# Design review: a minibinder against a bacterial succinyl-transferase hexapeptide repeat protein

Target sequence: MKRIREIARLIIIYTKHMFFTLVYGMDISKSARISFGTKLDKTYAKGIHIDDESYLASGVVMLSHDFSRNIHTDTYIGKKCFIGVNVIILPGIKIGNEVIVGSGSIVTKDVPSNSIVAGNPAKIIKTDIHTKRFGQLLN

Starting binder, 64 residues: QEEEEEEEKEERRERILKAIRFMKANLELAKELFEIAGADEEDLEEVEDFMEELEEAIEYLKSQ

Predicted complex (target, then binder):
Amino acid sequence: MKRIREIARLIIIYTKHMFFTLVYGMDISKSARISFGTKLDKTYAKGIHIDDESYLASGVVMLSHDFSRNIHTDTYIGKKCFIGVNVIILPGIKIGNEVIVGSGSIVTKDVPSNSIVAGNPAKIIKTDIHTKRFGQLLN
Amino acid sequence: QEEEEEEEKEERRERILKAIRFMKANLELAKELFEIAGADEEDLEEVEDFMEELEEAIEYLKSQ
């Protein structure tokens, strides 16, 4: 039963990826994994950018409207990131590559690559980290 | 040139409508699997919310 329920969730996740990219034109890599219950801003959908092998956990809210109306201010998540449960990413934020955002954080400023950030507002708690697929921390 | 742009728009619209029909079939399958395996309130709410979004997209595209 648990396996069947997971298959059902995967069907929904893949279908939502198709919906976001084909209907709304969001820029989401096929190798990115967006969990069930993640909310991506549809108001300025083409301003949503999620790069290769990144993982967005449940309850994440990624915003791209209001403050991104000025020329070319879009919201980005780089490669091999882990965006924790219930994280909110404000409009126009650029998250670099190999970033870990702690669960429940509110990201109010750009986050440099190879960092762990957490809190509300999110602050850098570690630098010079490296990750593999889905933001899994390397030793 | 204007005719080509209109034809391209119609082809894109039809591709999107076909994709949405496929997505609805996927959601119906997921719903069936949840009925077999059991689902929590969050799973069911997500499917229902997403189905509504798909219906709204269909109505919008057909009204154009």

The site on this hexapeptide repeat protein lay along its N-terminal helical stretch, where I4, A8, I11, I12, T15, M18, F19 and V23 formed a largely nonpolar surface, accompanied by basic R5, R9 and K16. Target loops added F36 and K42. The binder met the site with two helices and their connecting loop. All structures here were modeled, so every effect on binding is a prediction rather than a measurement.

Each trial was compared with the parent sequence, the best design at that point, and its mutations were kept only where stated.

## Trial 1: D43L, F50R, L54R

In the D43L/F50R/L54R variant, predicted recognition of the target was far poorer. Binder D43 had formed a salt bridge with target R9, while F50 and L54 had covered target F19. No reliable complex emerged, plausibly because a charge pair was removed and arginines replaced nonpolar packing near target K16.

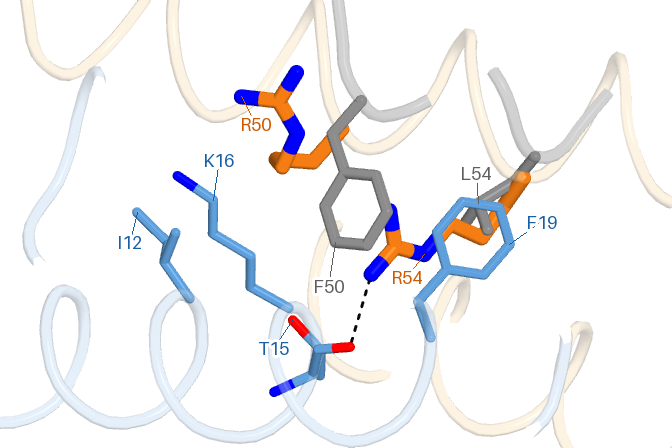
F50R and L54R, with old side chains gray, new ones orange, and target I12, T15, K16 and F19 blue. Only one of the repeated predictions is pictured each time, with dashes for its possible hydrogen bonds; the text counts only contacts that most of the models share.

## Trial 2: F22M, E46D, F50E

The binder was changed by F22M, E46D and F50E, and predicted binding was impaired. M22 lost target M18, and the shorter D46 switched its salt bridge from target K16 to R9. E50 paired with target K16 but gave up T15 and F19, suggesting that charge pairing did not repay the lost packing.

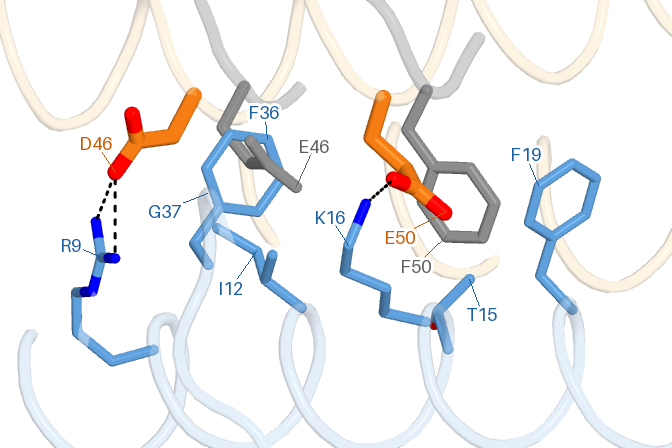
F50E and E46D beside target R9, K16, F19 and F36.

## Trial 3: L33F, G38D, L54Y

For L33F/G38D/L54Y, modeled binding was far weaker than that of the parent sequence. L33 had rested against target I4 and A8, L54 against F19, and G38 had grazed R5. Crowding by the new rings was possible, but the variant could not be placed with confidence.

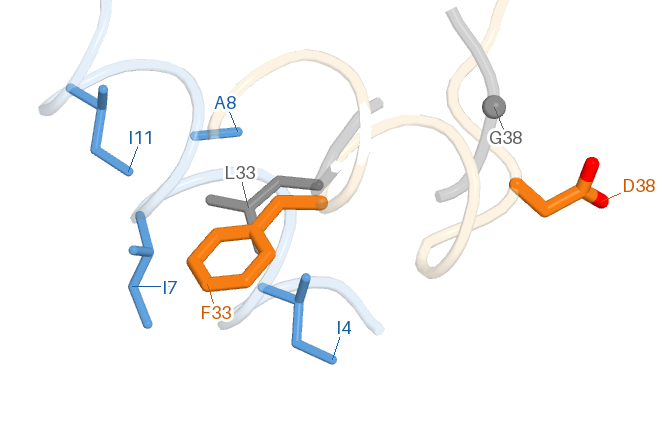
L33F and G38D with target I4, I7, A8 and I11.

## Trial 4: L29F, L33E, A37S

According to the prediction, the L29F/L33E/A37S variant bound worse than the parent sequence. F29 kept target I11, but E33 held only I4, losing A8. S37 made a backbone hydrogen bond to target R5 while losing M1 and I4. Polar side chains seemed poorly suited to this nonpolar patch.

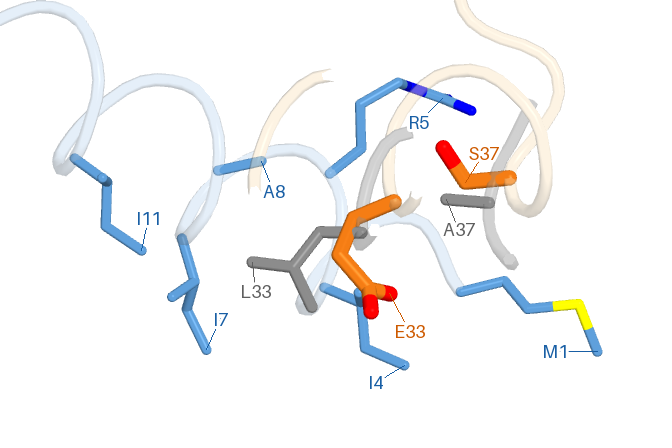
A37S and L33E near target M1, I4, R5 and A8.

## Trial 5: A19D, I36L, E46L

According to the structural model, A19D, I36L and E46L left binding essentially unaffected. Binder positions 19 and 36 remained peripheral. L46 kept target F36 but lost the salt bridge to target K16, which paired with binder E53 instead, perhaps compensating.

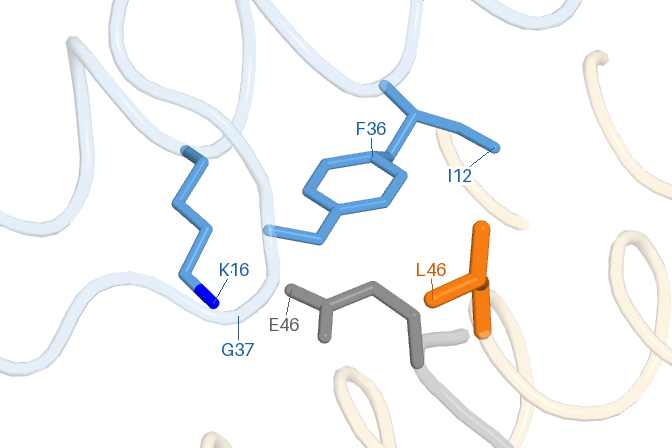
E46L with target I12, K16, F36 and G37.

## Trial 6: M23Y, L33F, E46F

In the M23Y/L33F/E46F variant, computed recognition was much poorer. M23 had spanned target T15, M18 and F19, L33 had met I4 and A8, and E46 had paired with K16. Rigid rings may have overfilled these sites, although no dependable structure showed this.

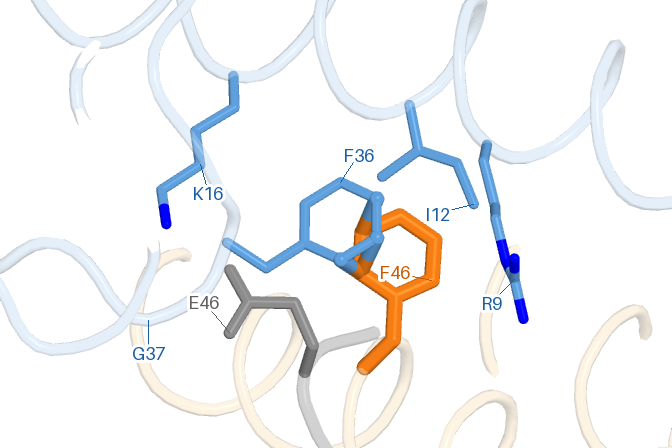
E46F near target R9, K16 and F36.

## Trial 7: F34Y, L54K, A57K

The binder received F34Y, L54K and A57K, and severe impairment of binding was predicted. F34 had nestled among target R5, A8, R9 and I12. The new arrangement was uncertain, but a hydroxyl there, or lysines beside target F19, could have been costly to shield from water.

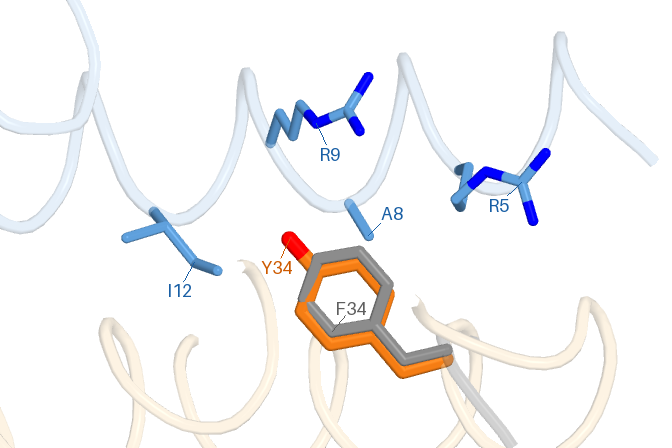
F34Y among target R5, A8, R9 and I12.

## Trial 8: M23V, L33K, E42S

For M23V/L33K/E42S, expected binding was much weaker than that of the parent sequence. The model settled on no clear complex. E42 had lacked a stable partner, so likelier causes were valine's shorter reach toward target M18 and F19 and lysine's charge beside target I4 and A8.

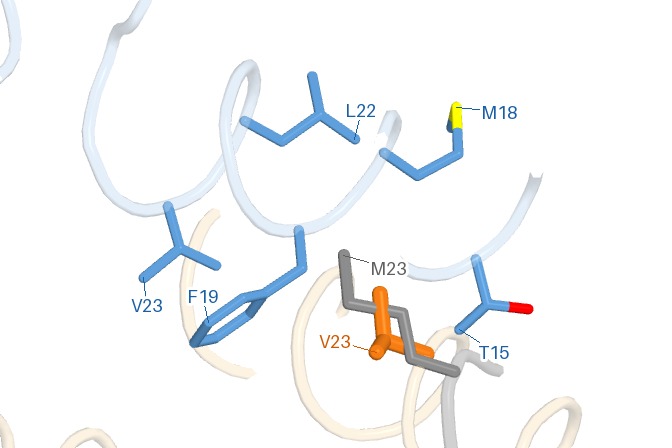
M23V beside target T15, M18 and F19.

## Trial 9: F22M, L27F, D43I

The F22M/L27F/D43I variant was predicted to bind far worse than the parent sequence. The mutations removed a ring from target M18, enlarged a side chain bordering target I12 and deleted a salt bridge to target R9. Without a trustworthy structure, their contributions remained unclear.

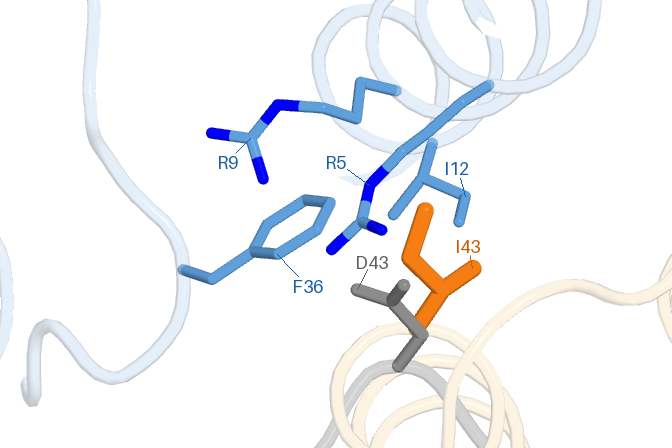
D43I with target R5, R9, I12 and F36.

## Trial 10: M23F, L29F, F50E

In the model, M23F, L29F and F50E sharply decreased binding. M23 and F50 had shared target T15 and F19, and L29 had touched I11. The binder's placement was unresolved, but glutamate at 50 may again have sacrificed nonpolar contact.

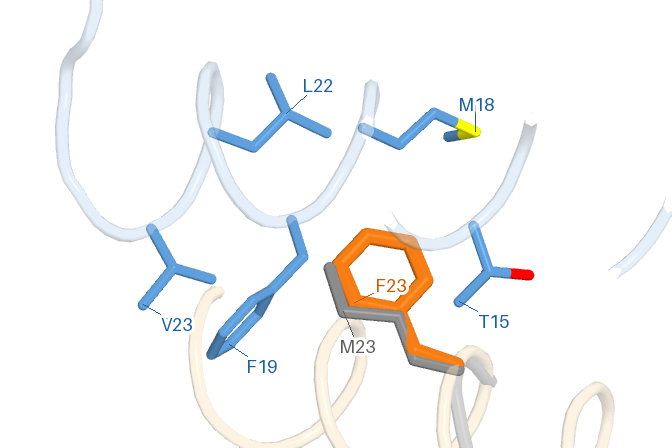
M23F near target T15, M18 and F19.

## Trial 11: L27K, F34W, F50I

In the L27K/F34W/F50I variant, predicted recognition was far poorer. No convincing complex formed in the model. Possible causes were a charge near target I12, a larger ring against target A8 and R9, and a β-branched side chain where F50 had covered target T15, K16 and F19.

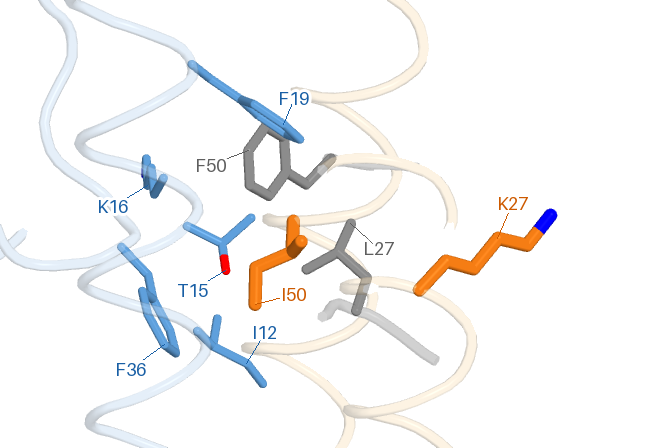
F50I and L27K with target I12, T15, K16 and F19.

## Trial 12: M23F, F34Y, D43W

The binder was changed by M23F, F34Y and D43W, and modeled binding suffered. F23 kept methionine's partners, but Y34 retained only target R5. W43 exchanged a salt bridge for packing against target R9, I12 and F36. That apparently did not offset the losses, which included binder F22 leaving target M18 and binder E53 leaving target F19.

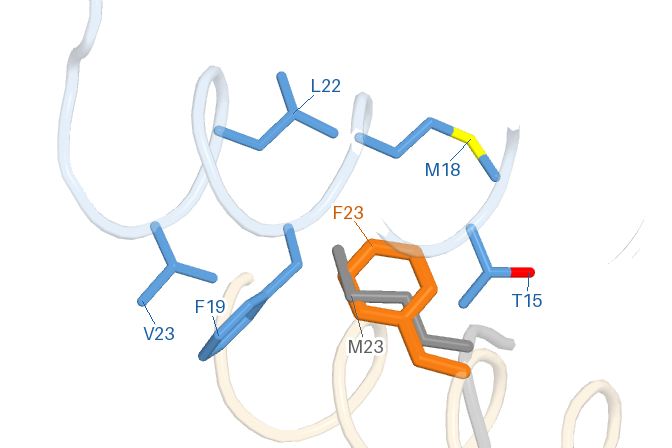
M23F with target T15, M18, F19, L22 and V23.

## Trial 13: I16K, F50L, L54F

For I16K/F50L/L54F, predicted binding was stronger than that of the parent sequence. Binder I16 had only brushed target L22 and V23, whereas lysine lay against V23 and hydrogen-bonded to its backbone. L50 kept only target K16, but F54 covered T15 and F19, seemingly taking over from the ring at 50. Binder E46 also gained a hydrogen bond to the target G37 backbone. No single mutation could be credited, and all three entered the parent sequence.

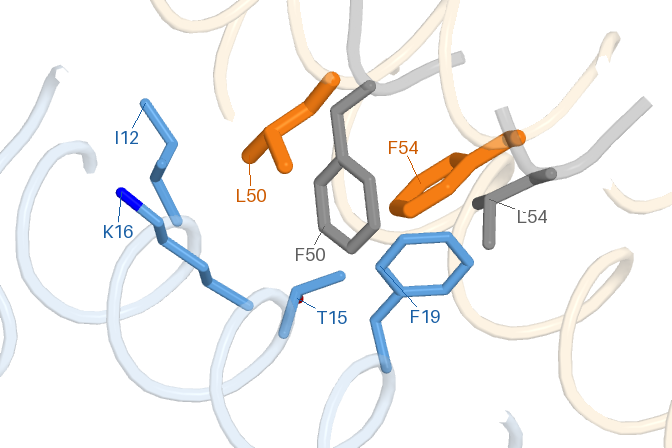
F50L and L54F beside target I12, T15, K16 and F19.

## Trial 14: L33Y, A39V, E46F

According to the prediction, L33Y/A39V/E46F bound far worse than the new parent sequence. A39 had been marginal, but phenylalanine could not reproduce E46's polar links to target K16 and G37, and tyrosine may have crowded target I4 and A8. The geometry was too uncertain to tell.

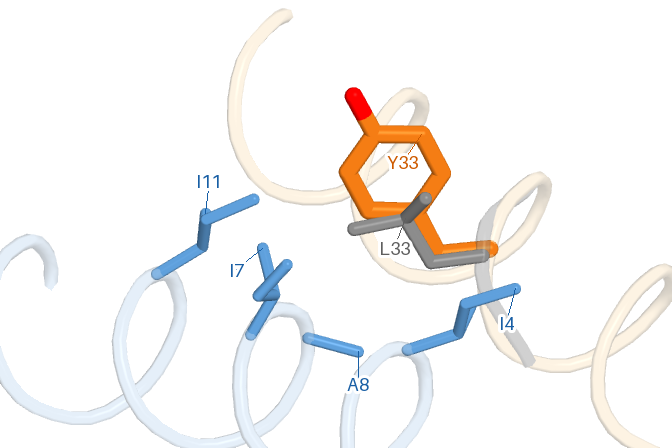
L33Y near target I4, I7, A8 and I11.

## Trial 15: K16W, M23N, E46I

According to the structural model, K16W, M23N and E46I greatly decreased binding. No credible arrangement was found. The side chains that had hydrogen-bonded to target V23 and G37 were gone, and short, polar asparagine probably replaced methionine poorly against target M18 and F19.

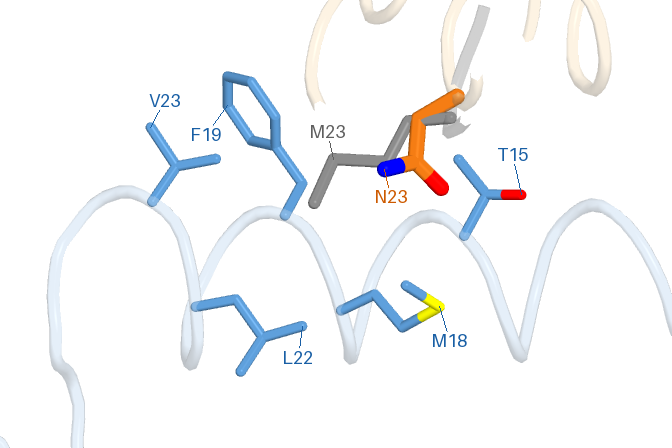
M23N beside target T15, M18 and F19.

## Trial 16: L27Y, A30W, D40E

In the L27Y/A30W/D40E variant, modeled recognition was much poorer. Small A30 had fitted against target A8, I11 and I12, probably leaving no room for tryptophan. With no reliable complex, the larger Y27 or the lengthened acid beside target R9 could also have contributed.

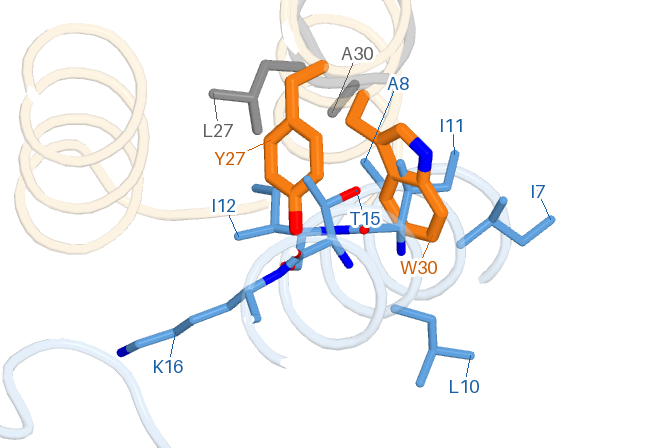
A30W and L27Y, overlaid on the parent sequence's pose, with target A8, I11, I12 and T15.

## Trial 17: N26L, L27V, E59A

The binder received N26L, L27V and E59A, and predicted binding was enhanced. V27 settled against target I12 and T15, which leucine had only skimmed. However, L26 lost asparagine's hydrogen bond to target T15, binder F34 and F54 lost target I12 and T15 respectively, and position 59 still had no steady partner. The contacts did not fully explain the gain. All three mutations were carried forward.

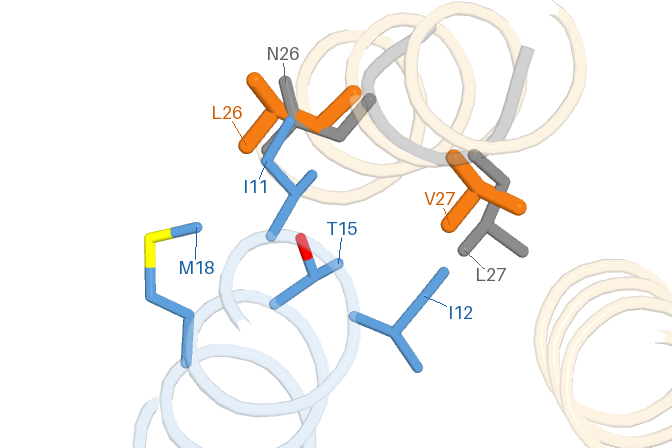
N26L and L27V with target I11, I12, T15 and M18.

## Trial 18: L26Q, E46D, F54M

For L26Q/E46D/F54M, computed binding was weaker than that of the parent sequence. Q26 stayed peripheral and M54 kept target F19. D46 retained target F36 but lost the links to K16 and G37, suggesting that aspartate was too short to make them.

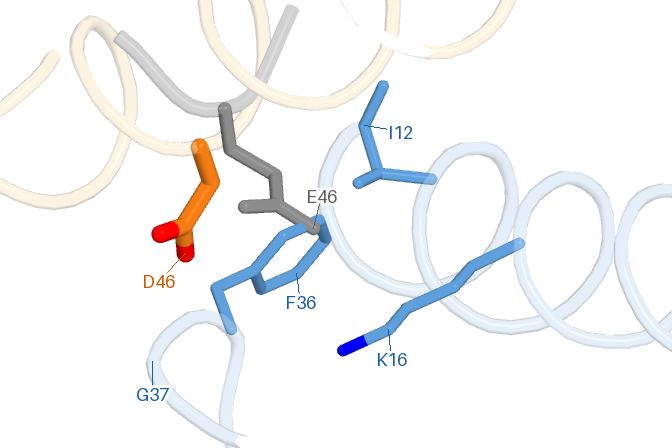
E46D near target K16, F36 and G37.

## Trial 19: D40P, D49E, F54L

The D40P/D49E/F54L variant was predicted to bind worse than the parent sequence. P40 traded a salt bridge with target R9 for contact with R5, L54 offered target F19 a smaller side chain, and position 49 remained unengaged. The lost charge pair, the lost ring or both may have mattered.

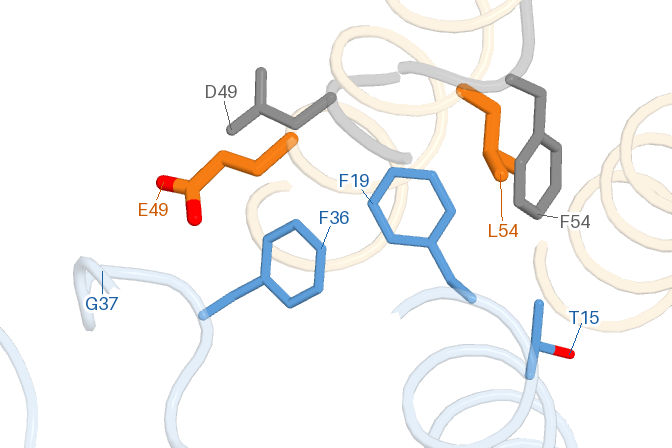
F54L and D49E with target T15, F19, F36 and G37.

## The resulting design

The best predicted binder came from trial 17 and carried I16K, N26L, L27V, F50L, L54F and E59A. It ranked above the start, and its interface was modeled with confidence.

Final sequence: QEEEEEEEKEERRERKLKAIRFMKALVELAKELFEIAGADEEDLEEVEDLMEEFEEAIAYLKSQ

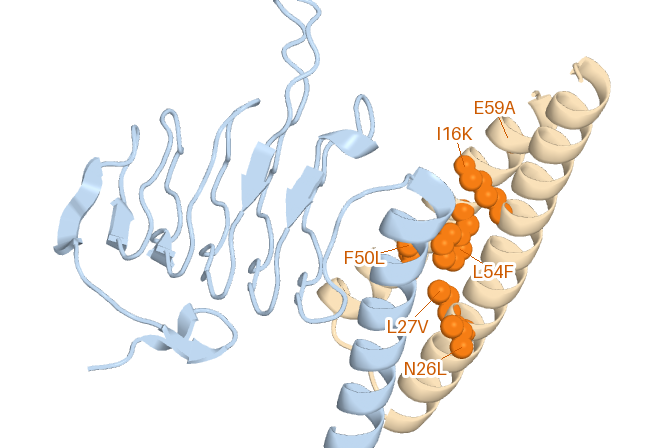
The final complex, with the target pale blue, the binder pale orange and the mutated side chains as orange spheres.

## What this target wants

The predictions favored a closely fitted nonpolar face on the binder's first helix: flexible methionine at 23 against target T15, M18 and F19, small alanines at 30 and 37, leucine at 33 and phenylalanine at 34. The improved designs added lysine at 16 reaching target V23, valine at 27 beside leucine at 26, and leucine at 50 together with phenylalanine at 54 over target F19.

They also favored acids along this face, with binder D40 and D43 meeting target R9, E46 meeting target K16, and E53 meeting target K42. Leucine at 46 was tolerated in one variant, where E53 took over its salt bridge.

Predicted binding fell in variants with rings or charges at 33, tryptophan at 30, larger rings at 34, charges at 50 or 54, or any tested replacement of M23, D40 or D43. Because mutations always came in groups, these were patterns to avoid rather than isolated effects.